Researcher: The target is a VCBS repeat-containing protein from an Alphaproteobacteria bacterium.

Target sequence: MPYAAQTAYGMEMLNFEKQISPTALILMSNYVQKNLEMNMENFKAVEIDLNRDGLNEYIIRQKKCYGGEQACTYYILAESRGNMVLLGKIRARNLALGGSYTYGVQDILAFQSNNNDYEYDIFIWDPPSKMYILKRQTAG

Starting minibinder: NFAALDDNDEYSPAELERRRKMAAEILRKYKFTEAELESLAKTFSGMSESSREVLEELIREYRRSQ

Predicted starting complex, target first:
């Protein structure tokens, strides 16, 4: 059913196979070199509009995660005045975009197991800290 | 709207040089269309003056090298 924000159960999967704009590449590379002391060529990224303002945010992770793909660290970034600013840092096996928004910013679902798609952490936007934070969640 | 997330948009001389060098490497590695260069210039125009001047010079150098 085509609708502007449609997803199954309000989930939207991330597509790391899409090509990233060269402008975003310069900005992400600066972030990665300055803050992680790594090279952007070892990362992959997705562009996504997390707050529906028509401007993309970015989620990046290393191409190969240590520990044989068990879990990866994801960095959520926004451009502000020519710099990438960290919006969140999430360790998970996989991420999805939730169907709900918190303070106008899309929730992020963090899957911790390959064998249980029912169980995930929910990260929500927290205006006072200007970061995604873990929403307390019972298993369930 | 994530405006005002960056609490400091100035770089030390060493940080600015690292940023310039890395941006220059990407500019040498990739072929930019004029539309992409305009997008990059717009992005750089939002920076502090010192950073903007340094990085906008990279765009001029790229255009001269074409």
């Amino acid at each position: 059913m085509p609708y502007a924000a449609q997803t199954a159960y309000g989930m939207e999967m991330l597509n790391f196979e899409k090509q990233i704009s060269p402008t975003a590449l310069i900005l992400m590379s600066n972030y990665v070199q300055k803050n992680l002391e790594m090279n952007m060529e070892n990362f992959k990224a997705v562009e996504i509009d997390l707050n529906r303002d028509g401007l993309n945010e970015y989620i990046i992770r290393q191409k190969k995660c240590y520990g044989g793909e068990q879990a990866c660290t994801y960095y959520i970034l926004a451009e502000s005045r020519g710099n990438m600013v960290l919006l969140g840092k999430i360790r998970a096996r996989n991420l999805a975009l939730g169907g709900s928004y918190t303070y106008g910013v899309q929730d992020i679902l963090a899957f911790q197991s390959n064998n249980n798609d029912y169980e995930y952490d929910i990260f929500i936007w927290d205006p006072p800290s200007k970061m995604y934070i873990l929403k307390r969640q019972t298993a369930g | 709207n994530f405006a005002a997330l960056d609490d400091n948009d100035e770089y030390s001389p060493a940080e600015l040089e690292r940023r310039r060098k890395m941006a220059a490497e990407i500019l040498r590695k990739y072929k930019f269309t004029e539309a992409e260069l305009e997008s990059l210039a717009k992005t750089f125009s939002g920076m502090s003056e010192s950073s903007r001047e340094v990085l906008e010079e990279l765009i001029r150098e790229y255009r001269r090298s074409q």

Modeller: Every structure and every verdict on binding here is computed, not measured.

Researcher: What does Asp9→Trp do to the binder?

Modeller: It brings a large predicted loss. This loop position trades a faint contact with target Asn83 for one with Lys34, and binder Tyr11 loses its hydrogen bond to target Asn30. New contacts form elsewhere, but the big ring apparently finds nowhere to bury itself.

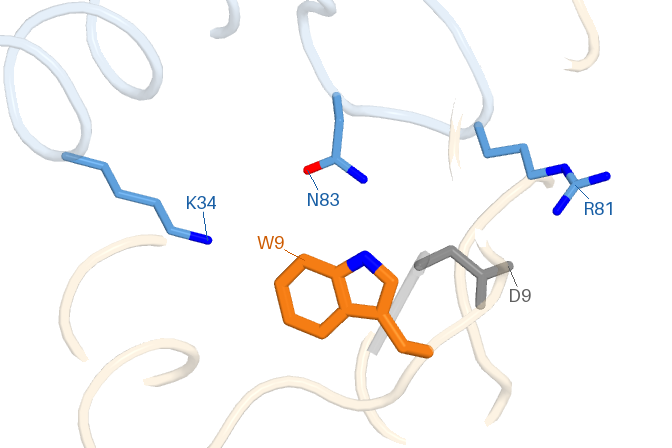
Asp9→Trp near target Lys34, Arg81 and Asn83, with the old side chain gray, the new one orange and target residues blue. These views use one predicted model apiece and draw its polar contacts as dashes; the discussion ignores those that don't recur across predictions.

Researcher: And Lys31→Pro, between the helices?

Modeller: Computed binding goes up, making this the best design so far. Neither residue holds a contact with the target, so contacts don't explain it. Proline may stiffen the loop.

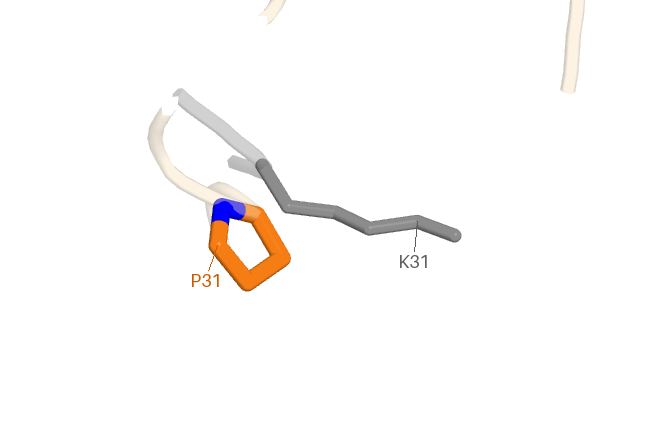
Lys31→Pro, with no target residue near enough to show.

Researcher: On top of that, Leu5→Phe/Ile26→Arg?

Modeller: The pair falls far behind in the prediction, with no reliable placement on the target. Binder Leu5, in the opening loop, had rested on target Val85 and Leu87, and binder Ile26, in the first helix, on target Leu25 and Ile26. Added bulk or charge could upset these nonpolar patches.

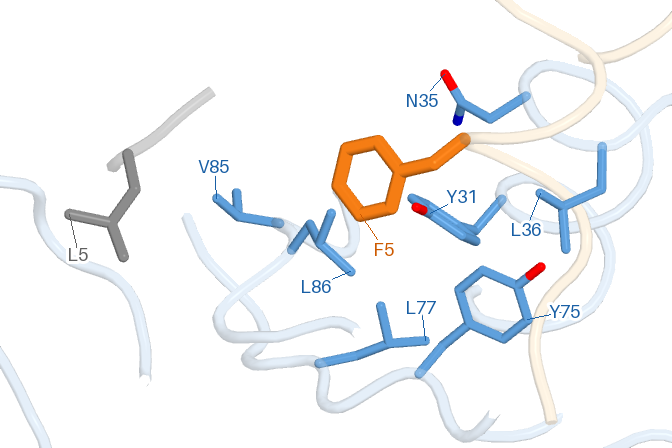
Leu5→Phe laid onto the earlier pose, near target Tyr31, Leu77 and Val85.

Researcher: What about Glu36→Asp/Thr43→Ser, in the second helix?

Modeller: A predicted gain, and both are carried forward. Asp36 keeps the contact with target Pro22 and adds a backbone hydrogen bond to Thr23. Position 43 exchanges packing against target Thr23 and Leu27 for hydrogen bonds to Glu79 and, backbone to backbone, Gly82. Shorter side chains may let the helix settle closer, though neither replacement can be credited alone.

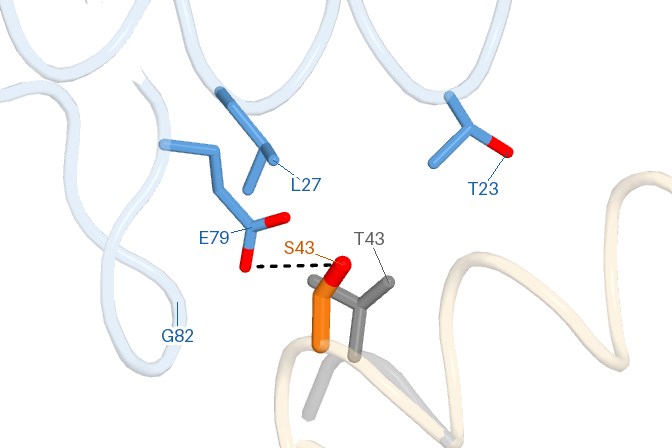
Thr43→Ser with target Thr23, Leu27, Glu79 and Gly82.

Researcher: How does Asp7→Ser/Tyr30→Ile fare?

Modeller: It is predicted to bind more weakly. Serine forfeits the loop aspartate's salt bridge to target Arg81 and hydrogen bond to Asn83. Binder position 30 moves from target Leu25 to Pro22, and binder Ile26 also leaves that leucine. Either set of losses could matter.

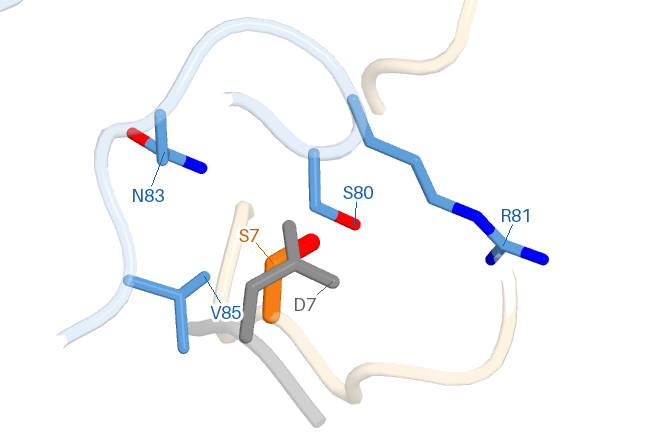
Asp7→Ser with target Ser80, Arg81, Asn83 and Val85.

Researcher: And Phe32→Met/Ser43→Pro/Gly46→Ala?

Modeller: Computed binding drops sharply, and the complex can't be modelled with confidence. Binder Phe32 had covered target Pro22 and Ile26, while binder Gly46 only grazed target Arg81. Proline lacks a backbone NH and may disturb the helix where Ser43 bonded to the target, but the three effects can't be separated.

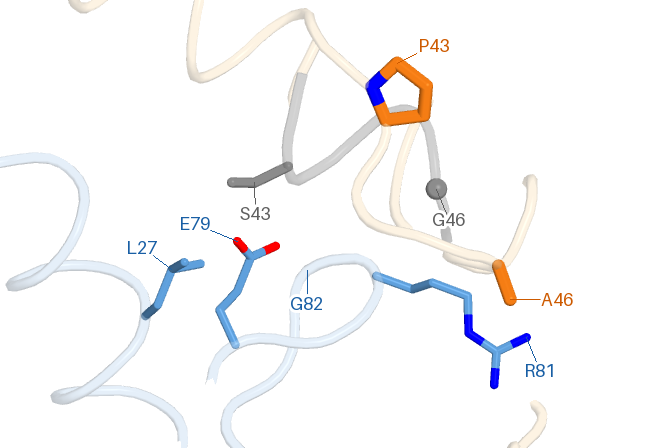
Ser43→Pro/Gly46→Ala laid onto the earlier pose, with target Leu27, Glu79, Arg81 and Gly82.

Researcher: What happens with Arg19→Ile, in the first helix?

Modeller: It is predicted to be strongly deleterious. Isoleucine still lies against target Asn30 but cannot make arginine's hydrogen bonds to Asn83 and the Gly82 backbone. Binder Tyr11 changes its hydrogen-bond partners too. This site seems to need a long side chain with a polar tip.

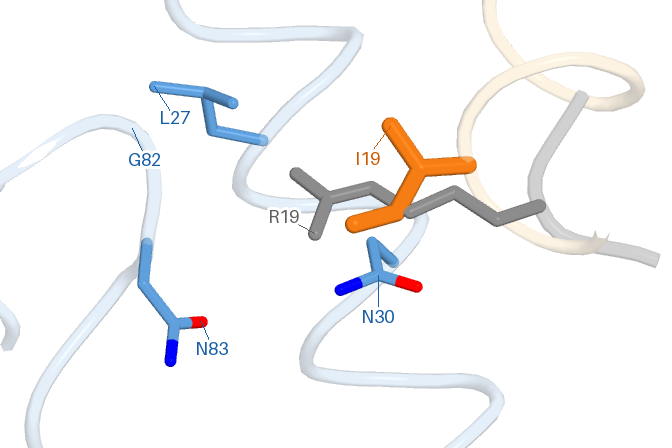
Arg19→Ile with target Leu27, Asn30, Gly82 and Asn83.

Researcher: And Asn1→Leu, at the binder's tip?

Modeller: That comes out behind in the prediction. Both residues merely brush target Asn51 and Asp53, with leucine also skimming Val105. The contacts explain little, though a polar residue may suit those polar neighbours better.

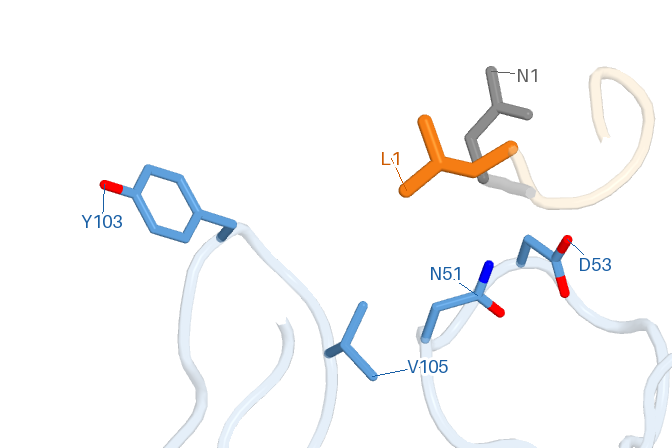
Asn1→Leu with target Asn51, Asp53, Tyr103 and Val105.

Researcher: What does Asp7→Asn/Asp36→Phe/Phe44→Tyr give?

Modeller: A large predicted loss. Neutral Asn7 gives up the salt bridge to target Arg81 for a backbone hydrogen bond. Phe36 stays on target Pro22 but loses the bond to Thr23, which binder Tyr44 now leans against. The whole binder shifts, so the cause is hard to assign.

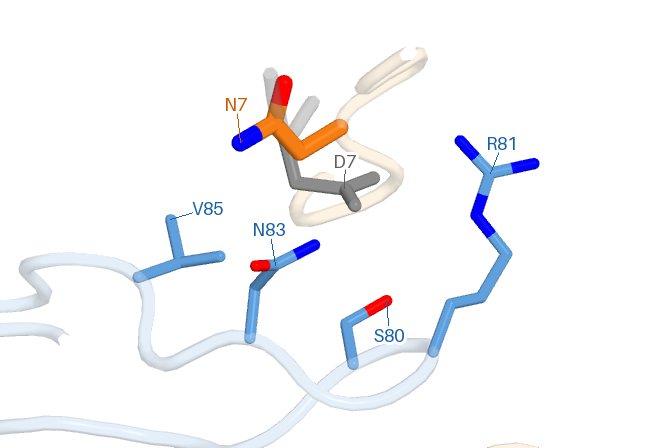
Asp7→Asn with target Ser80, Arg81, Asn83 and Val85.

Researcher: How about Phe2→Ala?

Modeller: It is predicted to bind far more weakly, and no dependable pose emerges. From the opening loop, the ring had nestled among target Asn51, Glu57, Leu87, Val105 and Trp125. A methyl group cannot fill that space, which suggests Phe2 is an anchor.

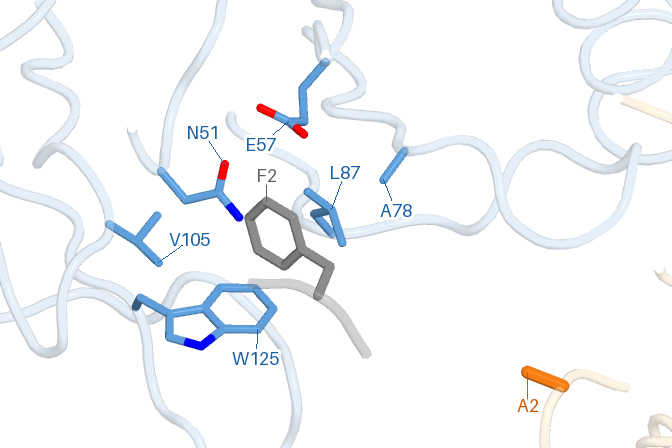
Phe2→Ala laid onto the earlier pose, with target Asn51, Glu57, Ala78, Leu87, Val105 and Trp125.

Researcher: And Arg19→Leu/Ile26→Phe/Ser39→His?

Modeller: Computed binding goes down. Phe26 keeps its predecessor's contacts and adds target Ser29, while His39 meets target Thr23 and hydrogen-bonds to Glu79. But leucine, like isoleucine earlier, loses the hydrogen bonds of binder Arg19, which may outweigh those additions.

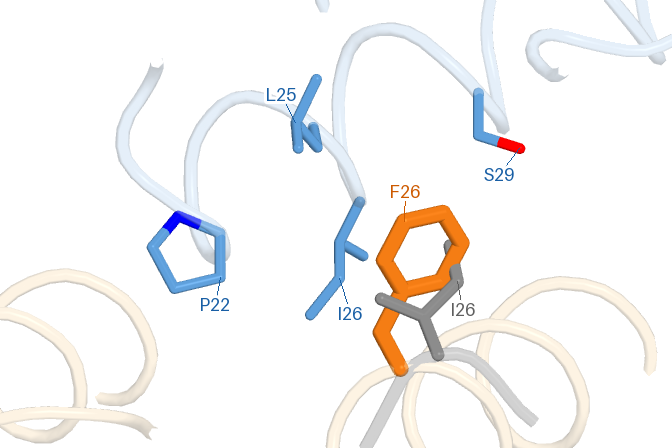
Ile26→Phe with target Pro22, Leu25, Ile26 and Ser29.

Researcher: What comes of Asn1→Pro/Asn8→Asp/Leu40→Lys?

Modeller: This step lands far behind in the prediction. Pro1 remains on the fringe, and Asp8 gains a salt bridge to target Arg81. However, Lys40 abandons leucine's packing against target Thr23 and Ile26, and the binder moves. Putting charge into that hydrophobic contact is a plausible cause, though not an isolated one.

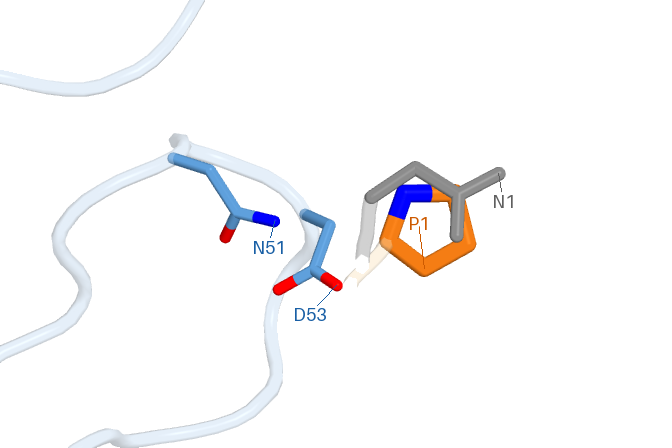
Asn1→Pro with target Asn51 and Asp53.

Researcher: And Asp6→Glu/Met22→Ile/Ser39→His?

Modeller: It is predicted to bind more tightly and becomes the best design so far. Ile22, in the first helix, keeps methionine's contacts with target Ser29, Asn30 and Gln33 and adds nonpolar Ile26. Where serine hardly reached target Thr23, His39 fits against it and again bonds to Glu79. Binder Glu6 stays peripheral. Together they apparently outweigh the contacts that binder Ser43 and Met47 lose with target Gly82, and binder Tyr11 with target Asn30.

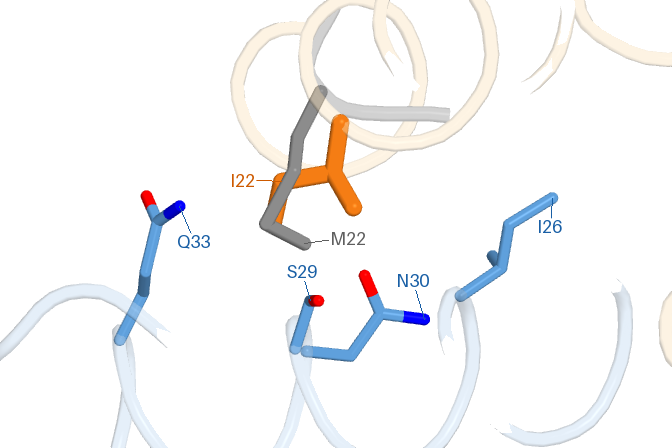
Met22→Ile with target Ile26, Ser29, Asn30 and Gln33.

Researcher: From there, Arg19→Lys/Phe32→Tyr?

Modeller: Computed binding falls steeply. Lysine keeps the hydrogen bond to target Gly82 but loses Asn83 and Asn30. Tyrosine bonds to the backbone of target Pro22 and Thr23 but comes off Ile26. Either replacement could be responsible.

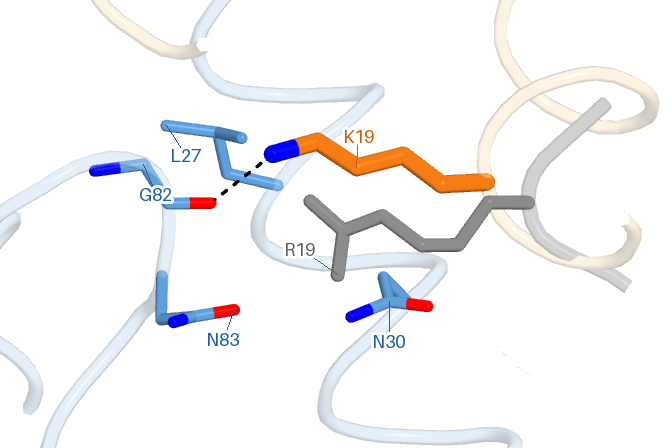
Arg19→Lys with target Leu27, Asn30, Gly82 and Asn83.

Researcher: What about Ala4→His?

Modeller: It is predicted to be about neutral, so alanine stays. This loop position swaps a glancing contact with target Lys130 for a backbone hydrogen bond to Ser80, with no evident benefit.

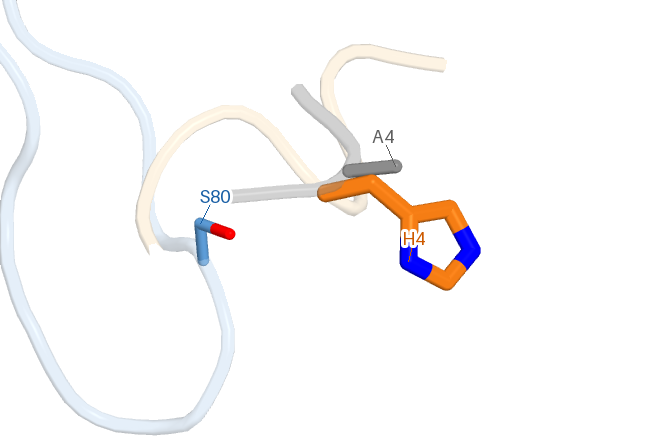
Ala4→His with target Ser80.

Researcher: And Phe32→Tyr by itself?

Modeller: A large predicted loss. The ring keeps target Pro22 but again loses Ile26, probably because a hydroxyl is hard to accommodate on this nonpolar patch. That could account for the earlier pair's result, leaving the effect of Arg19→Lys unknown.

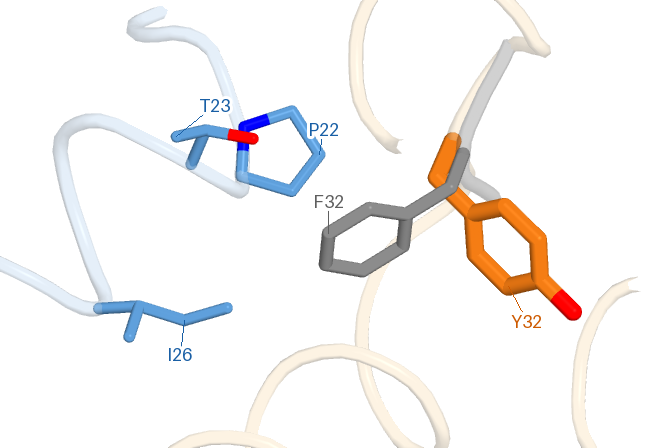
Phe32→Tyr with target Pro22, Thr23 and Ile26.

Researcher: Which design is best overall?

Modeller: The one carrying Asp6→Glu/Met22→Ile/Lys31→Pro/Glu36→Asp/Ser39→His/Thr43→Ser. It comes out far ahead of the start in the prediction, with a confidently modelled interface.

Final sequence: NFAALEDNDEYSPAELERRRKIAAEILRKYPFTEADLEHLAKSFSGMSESSREVLEELIREYRRSQ

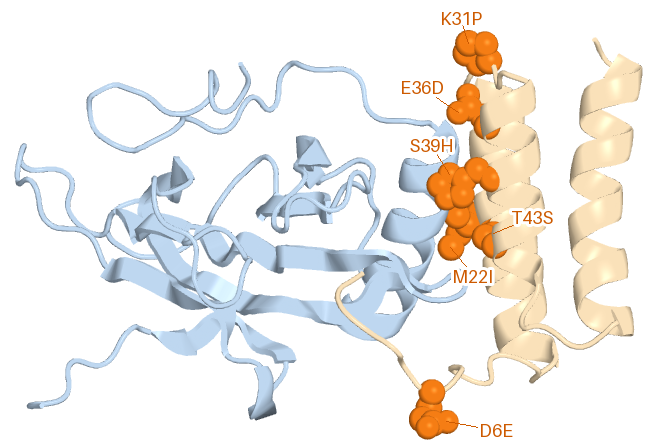
The final complex, with the target pale blue, the binder pale orange and side chains that differ from the start as orange spheres.

Researcher: So what does this target want from a binder?

Modeller: The predictions most clearly favor three binder residues: Phe2, filling the site around target Leu87, Val105 and Trp125; Arg19, hydrogen-bonding to target Gly82 and Asn83; and Phe32, covering target Pro22 and Ile26. They also prefer proline at binder position 31 and asparagine over leucine at position 1.

Less certainly, since the evidence comes from combined replacements, they favor hydrophobic binder residues at 22, 26 and 40 around target Ile26, short polar ones at 36 and 43, and histidine at 39 reaching target Glu79.

They argue against shrinking binder Phe2, making position 19 nonpolar, adding a hydroxyl at 32 or placing tryptophan at 9, and tentatively against positive charge at 26 or 40 and removing the negative charge at 7.